# Reading a minibinder's interface, mutation by mutation

The starting design is a 92-residue helical minibinder that lays its third helix across the target, an Orn/Lys/Arg decarboxylase C-terminal domain-containing protein from Pseudomonadota. All structures and binding outcomes here are computer predictions, not measurements.

Target sequence: MTLDDLAERAVATGVVPYPPGIPLLMPGENAGPADGPILGYLKALEAYDLRFPGFTHDTHGVEVEEGVYHVYCLTQ

Starting design: GPEQEEKDKKEVKRQYDKFQKEQTKIHRDYAKRGYTKKNFKKAIKKMKKILKKAKKLAKKYKSLNFDILDYILENLELAIMLLKVLAVKANQ

Here is the predicted structure of the unmutated complex.
Amino acid sequence: MTLDDLAERAVATGVVPYPPGIPLLMPGENAGPADGPILGYLKALEAYDLRFPGFTHDTHGVEVEEGVYHVYCLTQ
Amino acid sequence: GPEQEEKDKKEVKRQYDKFQKEQTKIHRDYAKRGYTKKNFKKAIKKMKKILKKAKKLAKKYKSLNFDILDYILENLELAIMLLKVLAVKANQ
């Protein structure tokens, strides 16, 4: 799922930004509302990576395809 | 001139490396002390001090049009944003 589709969904795997290596989301945790702090941060990180290729962050649990973040969800 | 511009870019890169080391120390400190709301809030204050220094650096070298200056500022803003989220979640 893209970040736009992630609102109020439970993630299948943990989402862990590096730095610092602390889970932002645990497996099974709800990502919160579209305008919430978790999705706000992830969207900002996605935009940052697009602006600064070569300085991208490493976020475990996120697949990146052409600069777009994809997260696996439990709802199916 | 070109020689002075090269010196200025090297100084910006040196300051960037210094800011990255300071950020690493902040992450290491709260990892040792515990993942608590109090410690994340302390980390935010320290990151904001680095951001203040980075804004002064970006203003001083604005004429270089050196894209690493934008990178430095956005990297610090992202670090602060993440710490704010972690502080909210820390009451588990």

The binder's third helix runs from the target's F52 and F55, along the target helix bearing Y48 and Y41, to L24 and E29. Other binder side chains gather around P20 and I22 in a target loop. Each design is compared with the reference, the best design so far, which is initially the starting one.

## N to I at position 75

Binder N75, in the third helix, only grazes target Y48 and H57. Would isoleucine be worth keeping for binding purposes?

Prediction: Not especially; binding barely changes.

I75 rests against Y48, but this nonpolar contact brings no evident benefit, and asparagine stays.

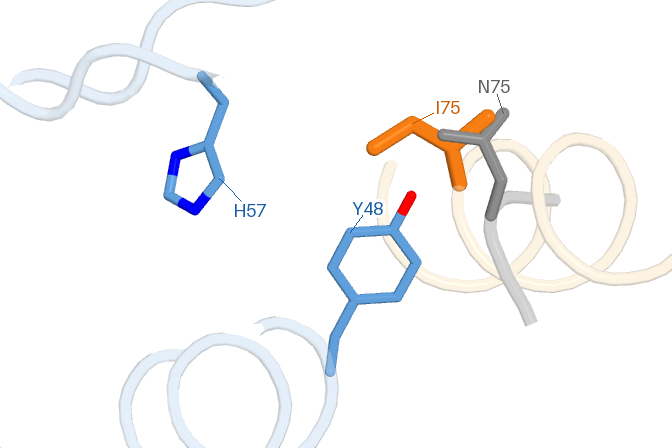
N to I at position 75 beside target Y48 and H57, with the old side chain gray, the new one orange and target residues blue. The close-ups each come from a single predicted structure, whose polar contacts are dashed; the description keeps to bonds found in a majority of the models.

## L to V at position 78

Binder L78, midway along the third helix, lies against target A44, L45 and Y48. What is the verdict on valine: tighter, looser or the same?

Prediction: The same.

V78 touches target Y41 and Y48, while binder Y71 gains a hydrogen bond to Y48. The new contacts may offset the lost ones. Leucine stays.

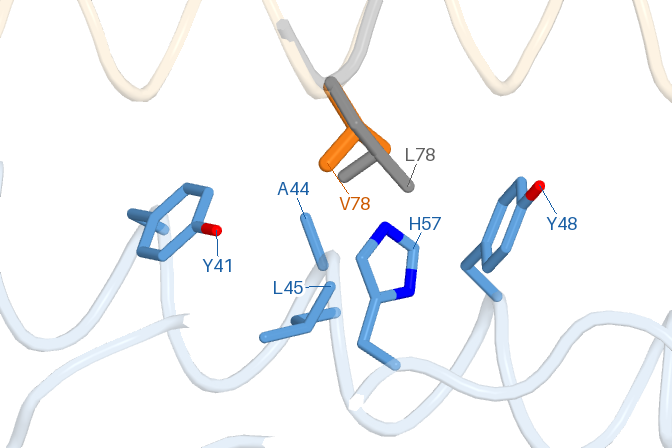
L to V at position 78, with target Y41, A44, L45 and Y48.

## E to D at position 74

Binder E74, in the third helix, meets target Y48 and F52 and forms a salt bridge with R51. Is the aspartate design predicted to be the better binder?

Prediction: No, it is comparable.

D74 keeps all these contacts, so the shorter acid apparently reaches far enough. The reference is unchanged.

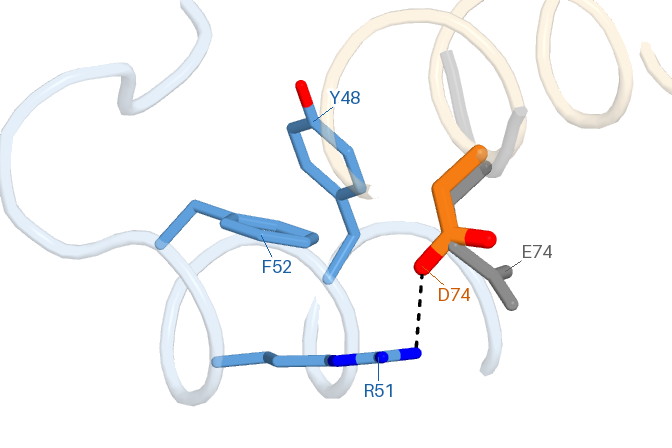
E to D at position 74, with target Y48, R51 and F52.

## L to W at position 78

Return to binder L78 and its partners, target A44, L45 and Y48. Does tryptophan weaken or strengthen predicted binding?

Prediction: It weakens it.

The design has no reliable placement on the target, so its contacts cannot be read. The large indole probably does not fit between the two helices, and leucine stays.

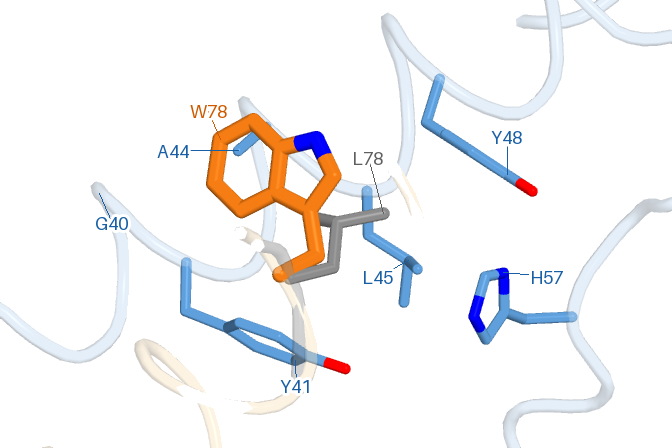
L to W at position 78, laid onto the reference's pose near target Y41, A44, L45 and Y48.

## L to I at position 78

Isoleucine offers target A44, L45 and Y48 the same volume as binder L78, branched differently. Does it leave the target more firmly bound than the reference does?

Prediction: No, just as firmly.

I78 keeps the same partners. With valine also tolerated, the site seems to accept modest aliphatic side chains of varied shape. Leucine remains.

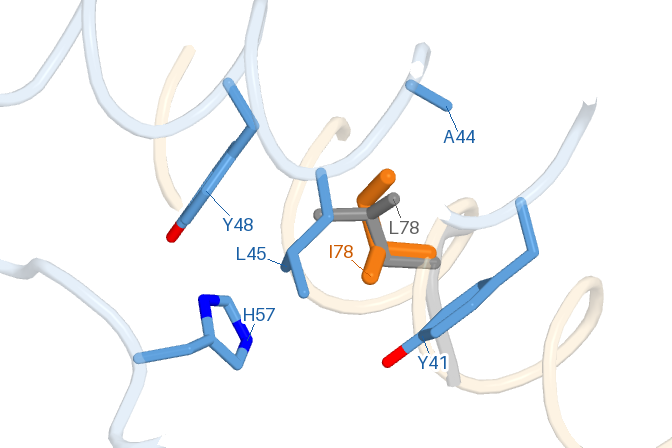
L to I at position 78, with target A44, L45 and Y48.

## Y to F at position 35

Binder Y35 sits in a loop and leans on target I22. Can you tell whether phenylalanine improves the predicted affinity?

Prediction: No, affinity is steady.

F35 still meets I22, suggesting the hydroxyl is dispensable. Binder F40 loses I22 and binder L82 loses target P17, without apparent cost. Tyrosine stays.

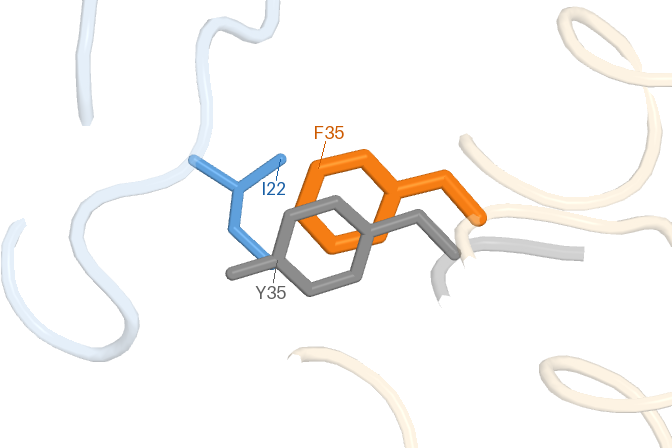
Y to F at position 35, with target I22.

## V to I at position 85

Binder V85, late in the third helix, touches target L24 and P37. If isoleucine were adopted, would it be worth keeping?

Prediction: Yes, binding improves.

I85 keeps both partners and reaches target I38 and Y41, while binder L78 also gains Y41. The extra carbon probably fills spare room in a hydrophobic hollow. This design becomes the reference.

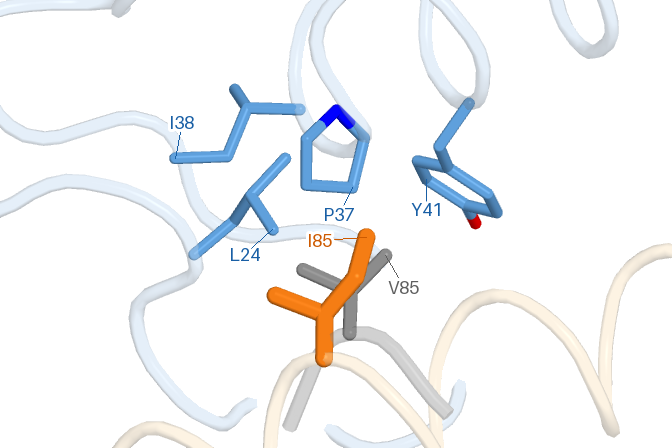
V to I at position 85, with target L24, P37, I38 and Y41.

## M to Q at position 81

Binder M81, a helical turn earlier, rests on target Y41 and A44. With glutamine, is binding tighter, looser or the same?

Prediction: The same.

Q81 holds Y41 and gives up A44. Tolerance of a polar amide suggests a partly exposed position. Methionine is retained.

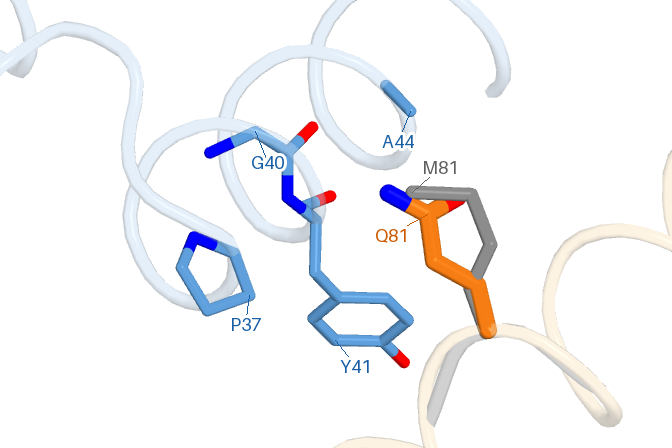
M to Q at position 81, with target Y41 and A44.

## K to M at position 89

Binder K89, near the end of the third helix, hydrogen-bonds to the backbone of target L24 and forms a salt bridge with E29. Does methionine make the better binder?

Prediction: No, a worse one.

M89 lies against L24 but can make neither polar bond. Binder N75, L78 and I85 also lose contact with target Y48, Y41 and L24, respectively. The lysine's charged tip likely helps seat the whole helix, and it stays.

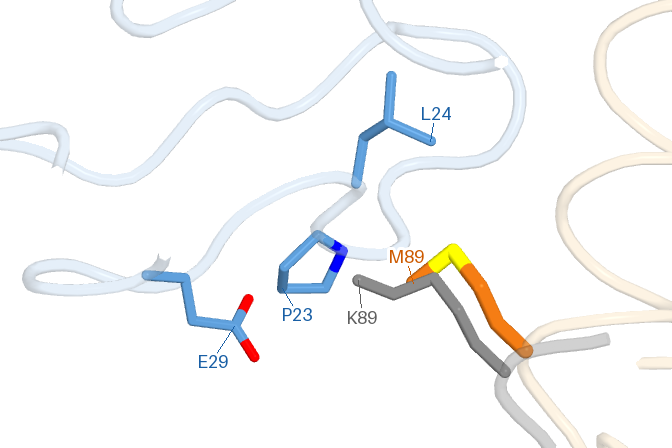
K to M at position 89, with target P23, L24 and E29.

## E to D at position 74, alongside I85

In the present reference, binder E74 still touches target Y48 and F52 and pairs with R51. Does aspartate weaken or strengthen binding in this setting?

Prediction: Neither; it is steady.

The packing and the salt bridge survive again, so side-chain length seems unimportant between these two acids. Glutamate remains.

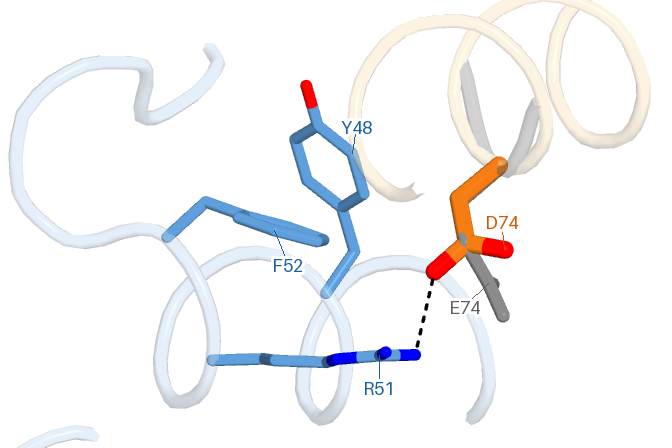
E to D at position 74, with target Y48, R51 and F52.

## F to L at position 40

Binder F40 reaches target I22 from the second helix. Would you expect leucine to hold the target more firmly?

Prediction: No, about as firmly.

L40 makes no consistent contact with the target, which suggests the ring's touch on I22 contributes little. The mutation is not carried forward.

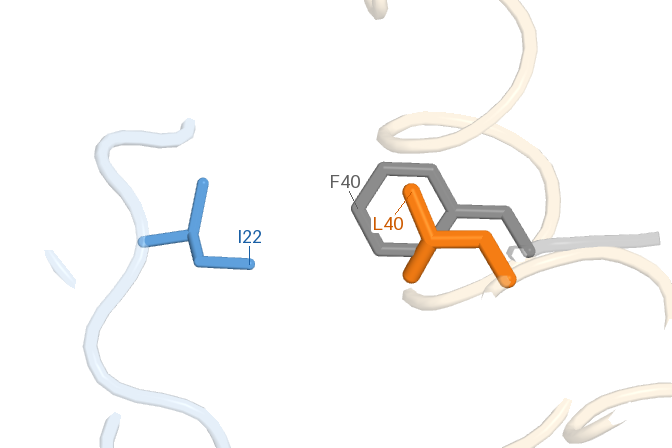
F to L at position 40, with target I22.

## L to A at position 86

Binder L86 meets that same target I22 from the third helix. Does alanine improve the affinity?

Prediction: No, affinity holds level.

A86 only brushes I22, and binder Y35 loses it, but binder L82 now reaches it and may compensate. Leucine stays.

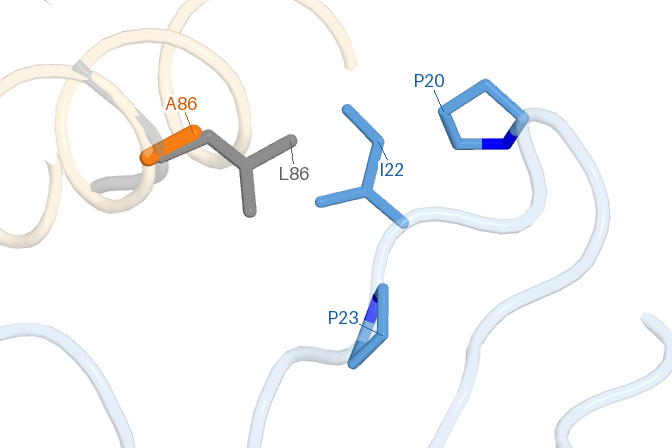
L to A at position 86, with target P20, I22 and P23.

## Y to F at position 71

Binder Y71, early in the third helix, sits against the target's aromatic cluster of Y48, F52 and F55. Would phenylalanine be worth adopting?

Prediction: Not especially; binding hardly moves.

F71 touches the same rings, so the hydroxyl appears to add little. The reference stands.

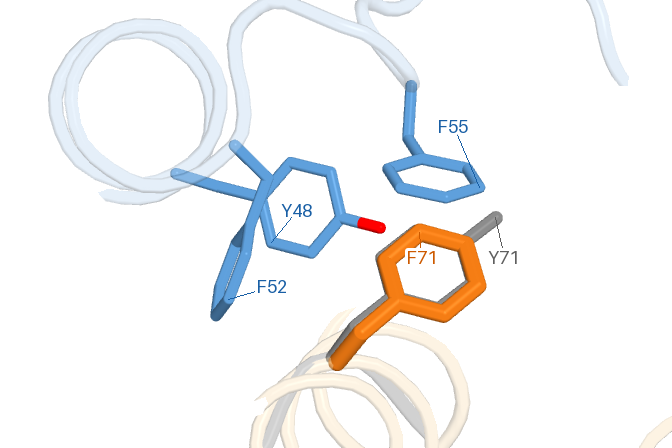
Y to F at position 71, with target Y48, F52 and F55.

## H to Y at position 27

In the reference, binder H27 in the first helix lies against target P19 and P20. Your verdict on tyrosine: tighter, looser or the same?

Prediction: Tighter.

Y27 keeps both prolines, and binder K32 gains a hydrogen bond to the backbone of target P20 and contact with I22. Aromatic faces stack well on proline, and the larger ring may settle this loop against the binder. This design, carrying Y27 and I85, becomes the reference.

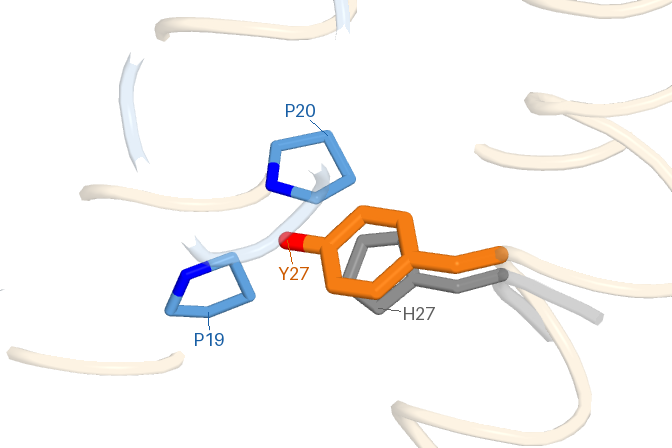
H to Y at position 27, with target P19 and P20.

## Y to A at position 71

Binder Y71 still contacts target Y48, F52 and F55. Is the design with alanine here predicted to be the better binder?

Prediction: Yes, it is better.

A71 still touches F52 and F55, its backbone hydrogen-bonds to target Y48, and binder I68 gains F55. Since phenylalanine made no real difference, the ring itself may have kept the helix from seating closely. A71 joins the reference.

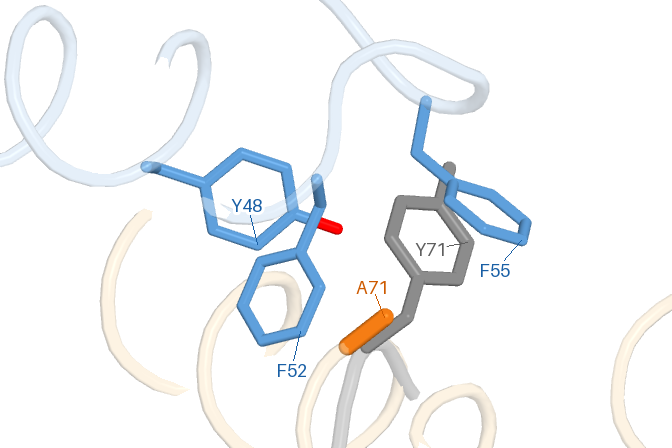
Y to A at position 71, with target Y48, F52 and F55.

## N to D at position 75

Binder N75 now rests on target Y48 and hydrogen-bonds to H57. Does aspartate weaken or strengthen binding?

Prediction: Neither; binding is steady.

D75 preserves both interactions, probably because it has a similar shape and can also accept a hydrogen bond. Asparagine stays.

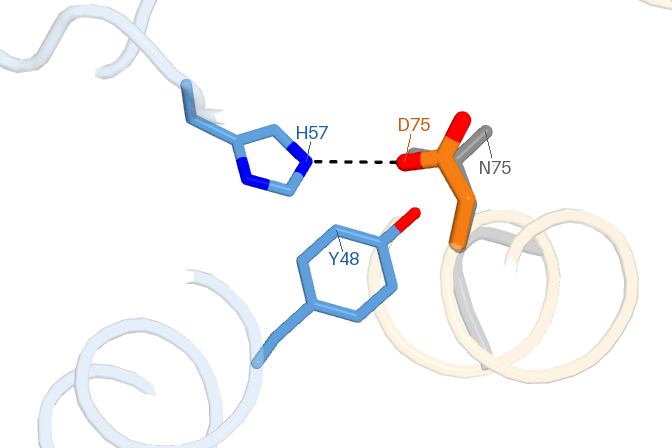
N to D at position 75, with target Y48 and H57.

## Y to L at position 30

Binder Y30, in the first helix, began against target I22 but has no lasting target contact in the reference. Does leucine leave the target more firmly bound?

Prediction: No, just as firmly.

L30 skims I22, while binder K32 loses both I22 and its hydrogen bond to target P20. This cautions against crediting K32 for the gain with Y27. Tyrosine stays.

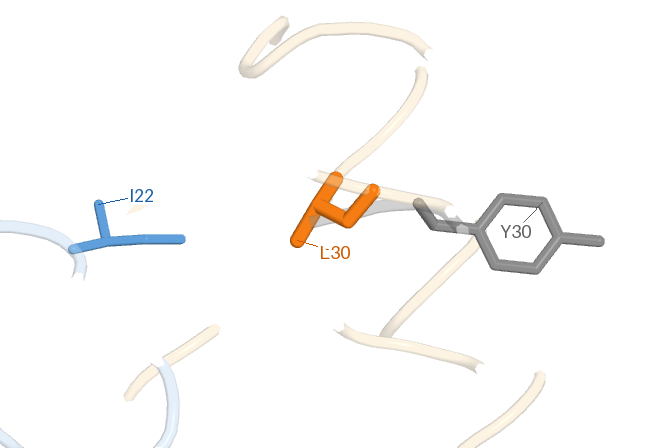
Y to L at position 30, with target I22.

## I to L at position 68

Binder I68, early in the third helix, touches target F55. Would you say leucine improves the affinity?

Prediction: No, affinity is about the same.

L68 keeps F55, although binder A71 loses it. Either aliphatic shape seems adequate, and isoleucine remains.

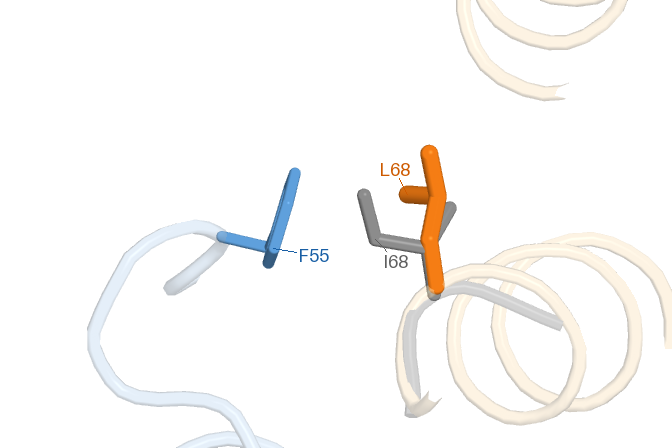
I to L at position 68, with target F55.

## The resulting design

The best design overall carries V to I at position 85, H to Y at position 27 and Y to A at position 71. It is predicted to bind far better than the start, with a confidently modelled interface.

Final sequence: GPEQEEKDKKEVKRQYDKFQKEQTKIYRDYAKRGYTKKNFKKAIKKMKKILKKAKKLAKKYKSLNFDILDAILENLELAIMLLKILAVKANQ

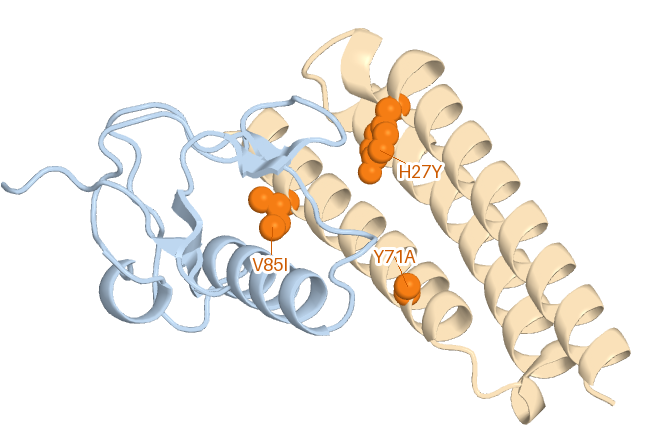
The whole final complex, with the target pale blue, the binder pale orange and the side chains that differ from the start as orange spheres.

## What this target wants

The predictions favor a binder helix whose side chains are sized to the surface beneath them. Binder position 85 prefers isoleucine to valine among target L24, P37, I38 and Y41. Position 78 takes leucine, isoleucine or valine, and position 71 does best with alanine against the target's aromatic cluster. Beyond this helix, tyrosine at binder position 27 suits target P19 and P20.

Among polar contacts, the predictions favor lysine at binder position 89, serving target E29 and the L24 backbone. Either acid at position 74 pairs with target R51, though no uncharged residue was tried there. Binder L82 and D70 also contribute contacts but are untested. Positions 30, 35, 40, 68, 75, 81 and 86 tolerate the mutations tried, without predicted gain.

The choices to avoid, by these predictions, are tryptophan at binder position 78, a nonpolar replacement such as methionine at 89, and an aromatic ring at 71 where alanine will fit.